# Editing an antibody Fv against a DUF1090 protein

The target is a DUF1090 domain-containing protein from Betaproteobacteria: MKRSVWCLSAVLSVMALPAWADNPACQYRAAEIQNQINYARQHGNVHRERGLERALANVQMHCRDADLLRDVQEDIREQEEDIQERLDEIAEKRAEGRQDKVEKLEKKLERDRAKLEQLQDELKELQALGAQ

The starting Fv has heavy (H:) and light (L:) chains, each numbered sequentially, while target residues carry no prefix: VH: EVQLVESGGGLVQPGGSLRLSCAASGFTFNYAYMHWVRQSPGKGLEWVARISTLSGTTRYADSVKGRFTISADTSKNTAYLQMNSLRAEDTAIYYCSRQAIFSGDYLDYWGQGTLVTVSS VL: DIQMTQSPILLSASVGDRVTITCRASQDISKRLAWYQQRTNGSPRLLIYSATSLESGVPSRFSGSRSGTDFTLTISSLQPEDIADYYCQQSLAYPYTFGAGTKVEIK

Backbone model:
Amino acid sequence: MKRSVWCLSAVLSVMALPAWADNPACQYRAAEIQNQINYARQHGNVHRERGLERALANVQMHCRDADLLRDVQEDIREQEEDIQERLDEIAEKRAEGRQDKVEKLEKKLERDRAKLEQLQDELKELQALGAQ
Amino acid sequence: EVQLVESGGGLVQPGGSLRLSCAASGFTFNYAYMHWVRQSPGKGLEWVARISTLSGTTRYADSVKGRFTISADTSKNTAYLQMNSLRAEDTAIYYCSRQAIFSGDYLDYWGQGTLVTVSS
Amino acid sequence: DIQMTQSPILLSASVGDRVTITCRASQDISKRLAWYQQRTNGSPRLLIYSATSLESGVPSRFSGSRSGTDFTLTISSLQPEDIADYYCQQSLAYPYTFGAGTKVEIK
């Protein structure tokens, strides 16, 4: 068994490639923060380096792929509900003959839909990273 | 060092086509949003299109939708903008730029730009 | 589309002056605003991201601030190399939109 520990030094080298095992989207986020740390250190930007080190620690301690997926899916559902409420409000104001309010609400609806598209893109990126 | 190098600009007649390239180096190309942004005296800086090199999803400005196609070849670390049905108002310097996926929503690296002139 | 109204269009100042440039968003964009510098014949260069965060390699005389939908880029002591055009950009929603720019020059 202790000989297995010495062989596990090579396994630790393999564990440097753990994209398959454990929170791959969180690991990508951590790797990007580490890259930014290296760049800031290389250029002597101490304040940015310290801020990035705190962000990295937070990701390592708290980030879970399941939470990222759940949060974005909840945000999508909430945004879809908000869009439906906006559509209902537009229909109400149109029935009242309030075209001035309809035009204002339609501009808000455009922005609401753009926000939904960004959330849907984020979900696709998480899925492409292998988040489960 | 991150580098983005645009090419493929030139003079073209209205209704013509042109393909721009953006060769990338110095970062992991497969984990980026690659953007095209154009600059003209009449409209200033105008966002054009974006592709995720990870998921392949695309977004376009309304002014170019249906005429322009953004693509990427991860084996060549290169993004492309195929521009069809060109109009005079498409005349601009075209920049490619990078946004890191999940780390920020800002364009942190820009190429030097390539000039597209659409004129009779 | 979210409009970004930038002022002033032209700013003339002396070396060493404090310079402020303002950008107003047409709706709440949270902190999703960036500032870019563009020197003559150059491409845009990121200065400030997330409204207030200084990009790596940018001199500390540059800073950003936010009050609601009003955003400010400040150069605490203008230097000759700061002669450039400056742009704000929102990233809350596609299409990303830019301010019209501020040309900064030395008197």

All structures and binding effects here are computed estimates that only experiments could confirm.

## Step 1: L:Y94E

L:Y94, in CDR-L3, only grazes target D121. Would a glutamate here make a stronger or a weaker candidate for binding?

Weaker, the prediction suggests, so the starting design stays. The variant has no reliable pose, but its added negative charge may be repelled by D121.

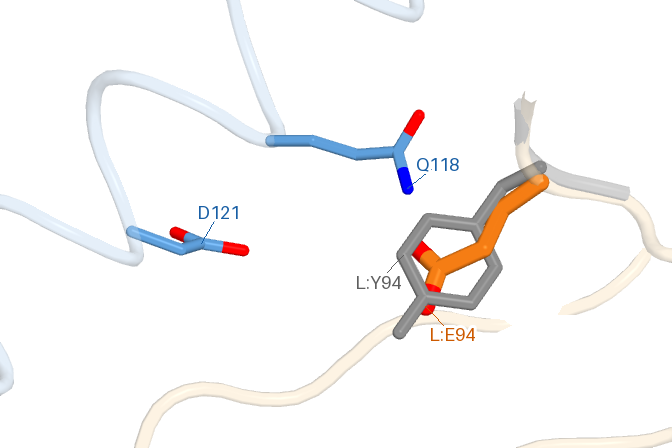
L:Y94E is shown with the old side chain in gray, the new one in orange, and target Q118 and D121 in blue. These views use one predicted model apiece and draw its polar contacts as dashes; a bond that most other predictions lack is treated as absent in the text.

## Step 2: H:S55H

H:S55, in CDR-H2, holds target E125 through backbone and side-chain hydrogen bonds. What is the net effect on binding when it becomes histidine?

A large predicted loss, and serine stays. No dependable pose emerges. The ring is probably too bulky to reproduce the close fit of a small hydroxyl against the carboxylate.

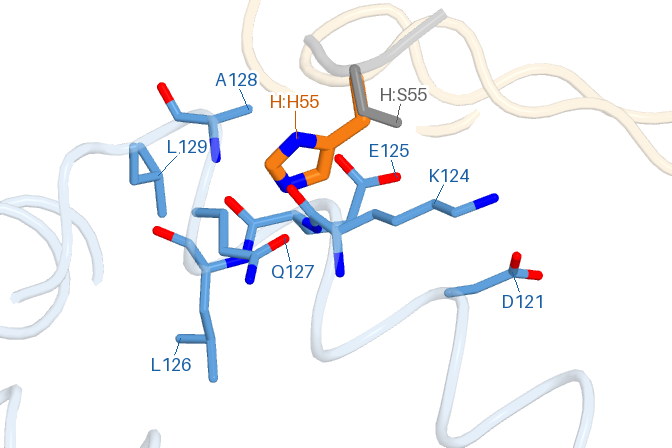
H:S55H is laid onto the earlier pose, near target K124, E125 and A128.

## Step 3: H:F29Y

H:F29, in CDR-H1, has no steady contact with the target. If the tyrosine variant were built, would it beat the best design so far?

Most likely, yes: predicted binding improves, and the edit is carried forward. The pose shifts, with H:Y29 resting against target L17, Y28 and A31, while H:T57 leaves K124. The added hydroxyl may suit a partly exposed position, although no hydrogen bond to the target appears to explain the gain.

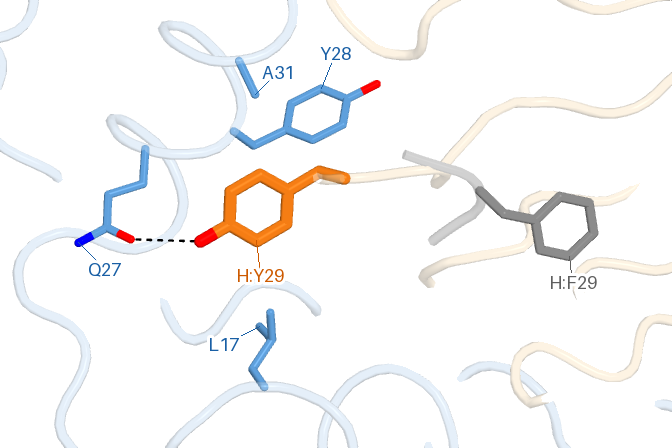
H:F29Y is shown with target L17, Y28 and A31, the old binder laid onto the new pose.

## Step 4: H:S55V

H:S55 still hydrogen-bonds to target E125 in the shifted pose. Would valine make the Fv a stronger or a weaker candidate?

Far weaker, by prediction, and the edit is dropped. The variant cannot be placed with confidence. Valine is fairly small, but it is branched and lacks the hydroxyl that E125 seems to need.

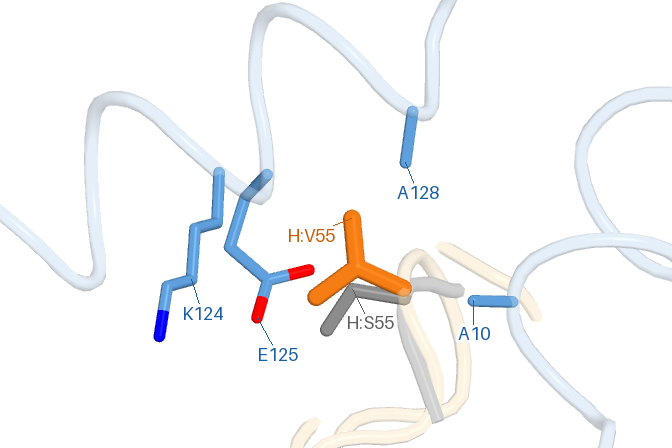
H:S55V is laid onto the earlier pose, beside target K124, E125 and A128.

## Step 5: H:S55L

What is the net effect when the same serine, with its hydrogen bonds to target E125, gives way to leucine?

A large computed loss in binding, again without a trustworthy pose, so H:S55 remains. Histidine, valine and leucine are all bigger than serine and all lack its hydroxyl, which suggests that this site calls for a compact hydrogen-bond donor.

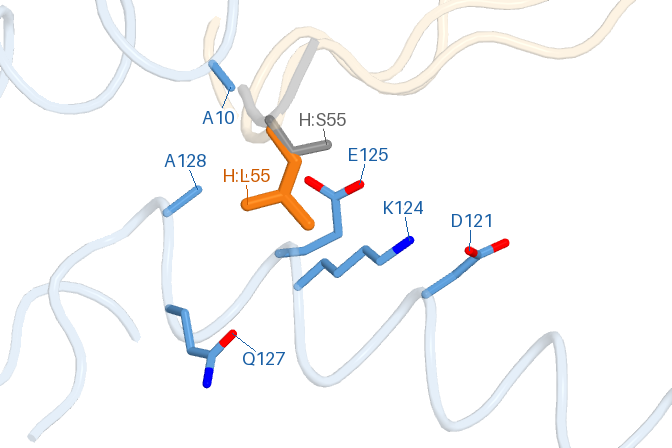
H:S55L is overlaid on the earlier pose, with target D121, K124, E125 and A128.

## Step 6: H:L54Y

H:L54, in CDR-H2, lies against E125, A128 and L129 on a target helix. Would a variant with tyrosine here outdo the best design so far?

Probably not; it is predicted to fall far short, and leucine is kept. There is no reliable pose to inspect, but a long, rigid ring may not fit where leucine nestles against the helix.

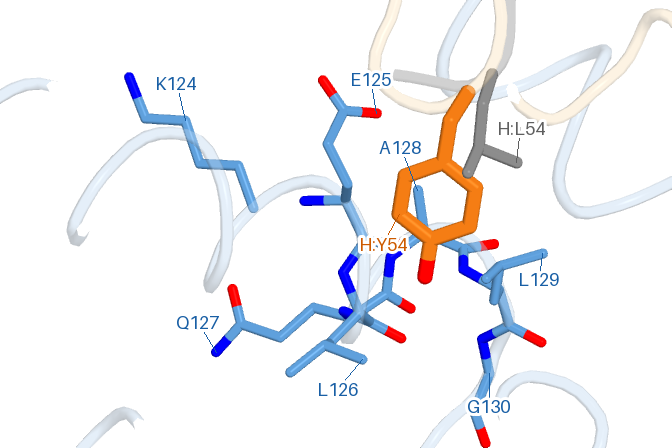
H:L54Y is laid onto the earlier pose, near target E125, A128 and L129.

## Step 7: H:Y31F and H:T53V

H:Y31, in CDR-H1, touches target Y28 and L129 and shares a backbone hydrogen bond with Y28. H:T53, in CDR-H2, makes no lasting target contact. Would changing them to phenylalanine and valine, respectively, give a stronger or a weaker candidate?

Much weaker in the prediction, and neither edit is kept. The variant finds no convincing pose. Each edit removes a hydroxyl that might support the interface or the shape of a loop, but their effects cannot be separated.

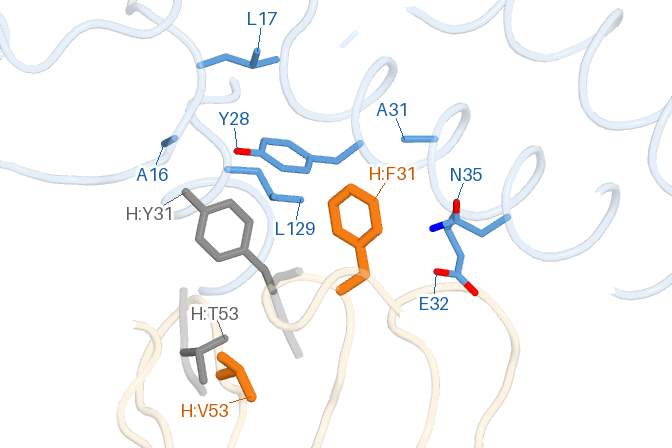
H:Y31F and H:T53V are shown with target Y28, A31, E32 and L129.

## Step 8: H:T28I

H:T28, in CDR-H1, has no consistent partner on the target. What is the net effect of altering it to isoleucine?

A predicted gain in binding, so it joins H:F29Y in the best design so far. The pose shifts, and H:I28 meets target Q34 and N35, forming a backbone hydrogen bond with N35. Elsewhere, H:Y109 reaches Y39. The larger nonpolar side chain plausibly settles against the carbon portions of Q34 and N35, helping to position the loop.

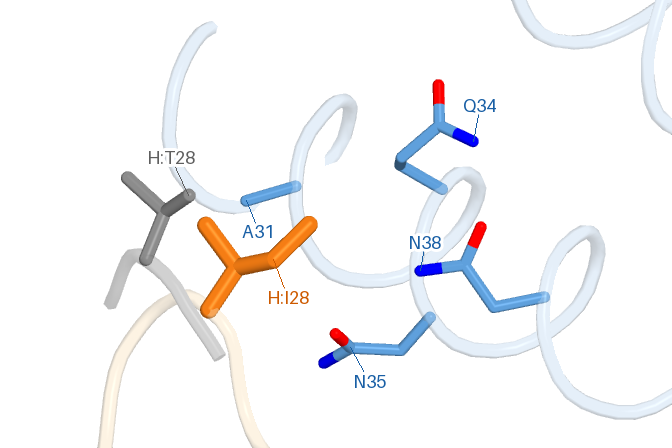
H:T28I is shown beside target A31, Q34, N35 and N38.

## Step 9: H:I28Y

H:I28 now touches target Q34 and N35, with a backbone hydrogen bond to the latter. Assuming a tyrosine version were built, would it bind better?

Probably not; it is expected to be far worse, and isoleucine stays. H:Y28 has no steady target contact. H:Y29 also loses target Y28 and A31, and the salt bridge from H:R98 to E32 disappears. The ring seems unable to take isoleucine's place, unsettling its neighbors as well.

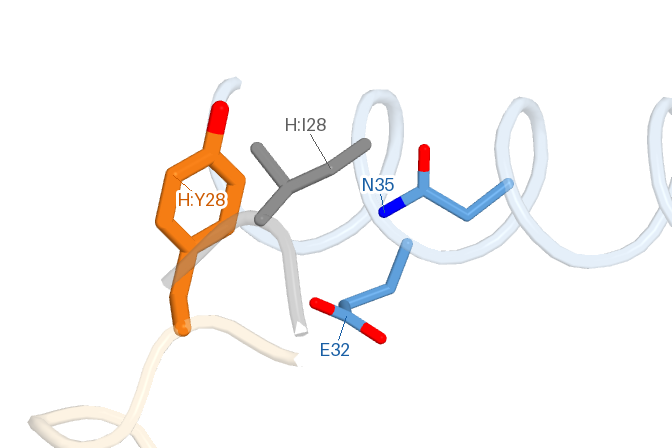
H:I28Y is shown with target E32 and N35, the old binder laid onto the new pose.

## Step 10: L:L92Y

L:L92, in CDR-L3, leans on target R111 and K115 and has a backbone hydrogen bond with Q118. Would tyrosine make a stronger or a weaker candidate?

Far weaker, as computed, so the edit is set aside. L:Y92 retains only K115. In a shifted pose, L:Q27 hydrogen-bonds to R111 and L:A93 touches A114, but H:Y29 loses target Y28 and A31, and H:R98 loses its salt bridge with E32. Making room for the ring apparently pulls the heavy chain out of position.

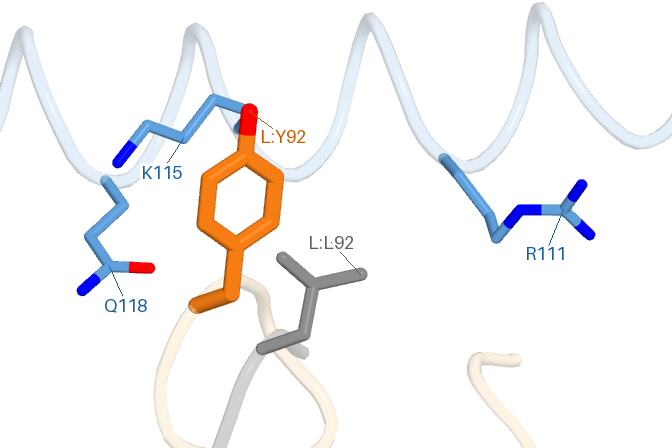
L:L92Y is shown with target R111, K115 and Q118.

## Step 11: H:I101V and H:D108F

In CDR-H3, H:I101 sits against target Y28 and E125, while H:D108 has no stable target contact. What is the net effect when they become valine and phenylalanine, respectively?

A gain in modelled binding, and both edits are carried forward. H:V101 keeps the same partners and adds a backbone hydrogen bond with target Y28, while H:F108 meets Y39. H:V2 gains contacts with Y39 and Q42, and H:F27 with N35, although H:F102 loses E125 and L:S56 loses Y39.

The shorter valine may let the loop approach more closely, and phenylalanine offers Y39 an aromatic neighbor in place of a charge. Either edit or both could be responsible.

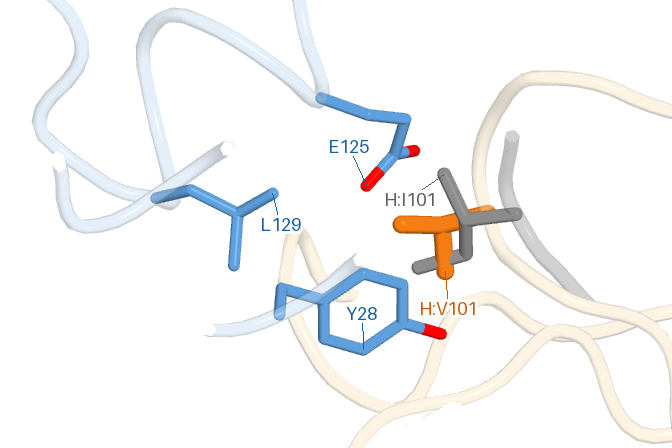
H:I101V is shown with target Y28, E125 and L129.

## Step 12: H:L54S

H:L54 still covers target E125, A128 and L129. Would a serine variant beat the best design so far?

Probably not; its predicted binding falls short, so leucine remains. H:S54 hydrogen-bonds to E125 and touches L129 but no longer reaches A128. Also lost are the backbone hydrogen bond between H:V101 and target Y28, the H:F102 contact with L68, and the H:T57 contact with K124, which has returned since step 3. The new polar bond evidently does not repay the lost nonpolar surface.

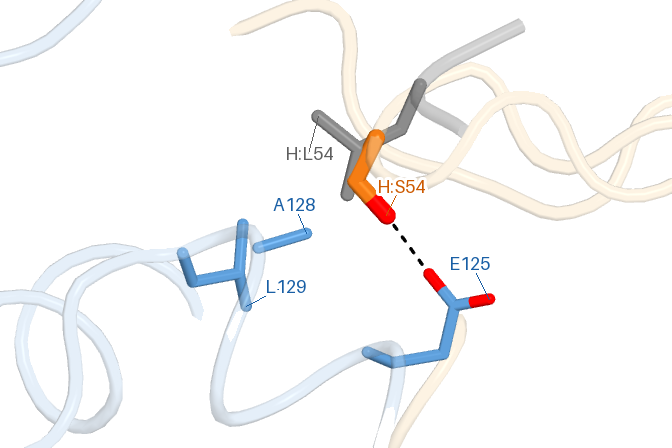
H:L54S is shown beside target E125, A128 and L129.

## Step 13: H:L54R

Would the Fv be a stronger or a weaker candidate with arginine replacing that leucine against target E125, A128 and L129?

Far weaker, according to the prediction, and the edit is dropped. No credible pose is found. Although arginine could in principle pair with E125, its length and charge probably suit the nonpolar A128 and L129 poorly.

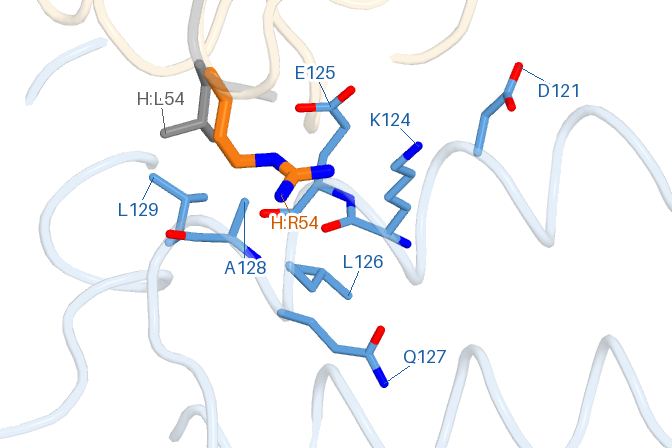
H:L54R is laid onto the earlier pose, near target K124, E125, A128 and L129.

## Step 14: L:L92W

L:L92 now contacts target K115 and keeps its backbone hydrogen bond with Q118. What is the net effect of changing it to tryptophan?

A large predicted loss in binding, so leucine stays. L:W92 still touches K115, but the pose shifts and the Q118 bond is gone. L:R32 ends up near the like-charged K115, while H:T57 loses K124 and H:F102 loses E122. As with tyrosine, aromatic bulk here seems to disturb distant contacts.

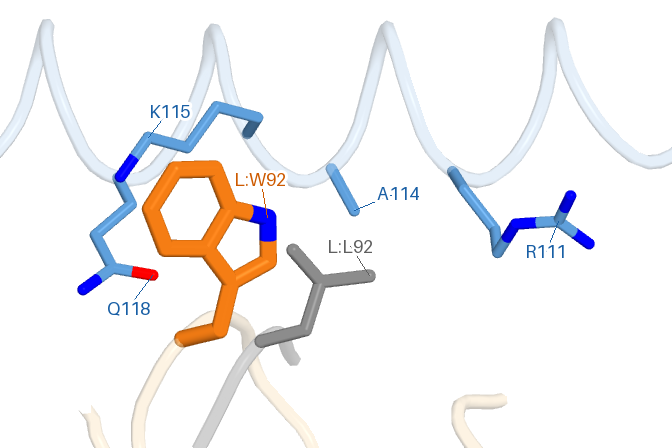
L:L92W is shown with target R111, A114, K115 and Q118.

## What this target wants from a binder

The best design overall comes from step 11 and carries H:T28I, H:F29Y, H:I101V and H:D108F: VH: EVQLVESGGGLVQPGGSLRLSCAASGFIYNYAYMHWVRQSPGKGLEWVARISTLSGTTRYADSVKGRFTISADTSKNTAYLQMNSLRAEDTAIYYCSRQAVFSGDYLFYWGQGTLVTVSS VL: DIQMTQSPILLSASVGDRVTITCRASQDISKRLAWYQQRTNGSPRLLIYSATSLESGVPSRFSGSRSGTDFTLTISSLQPEDIADYYCQQSLAYPYTFGAGTKVEIK

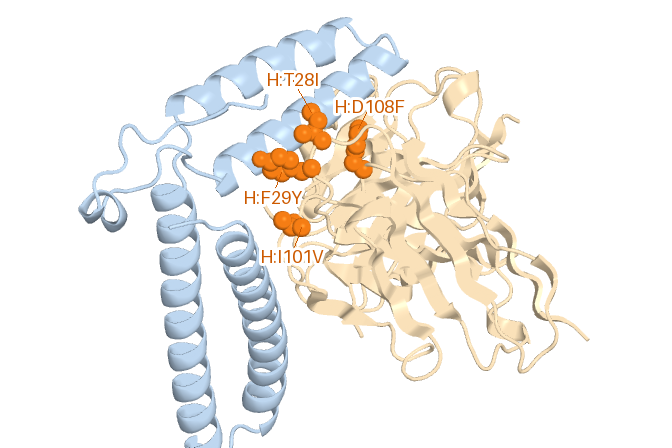
The whole final complex shows the target in pale blue, the binder in pale orange, and the changed side chains as orange spheres.

This design is predicted to bind far better than the start, with moderate confidence in its modelled interface.

Along the target helix from Y28 to Y39, the predictions favor added nonpolar and aromatic contact: isoleucine at H:28, tyrosine at H:29, and valine at H:101 together with phenylalanine at H:108. On the helix bearing Q118 and E125, they favor the original residues: a small hydroxyl at H:55, and medium-sized leucines at H:54 and L:92.

Unedited residues also carry the modelled interface, though their importance is untested. H:F102 spans both helices, touching target Y28, L126 and L129 among others. Salt bridges join H:R59 to E117 and D121, H:R98 to E32, and L:E55 to R48.

The predictions disfavor larger side chains at H:55, tyrosine at H:28, aromatic rings at L:92, glutamate at L:94, and removing the hydroxyls of H:Y31 and H:T53 together. At H:54, shrinking to serine is costly, and growing to tyrosine or arginine more so. Overall, they favor filling unused positions at the interface while preserving the size and chemistry of those that already fit closely.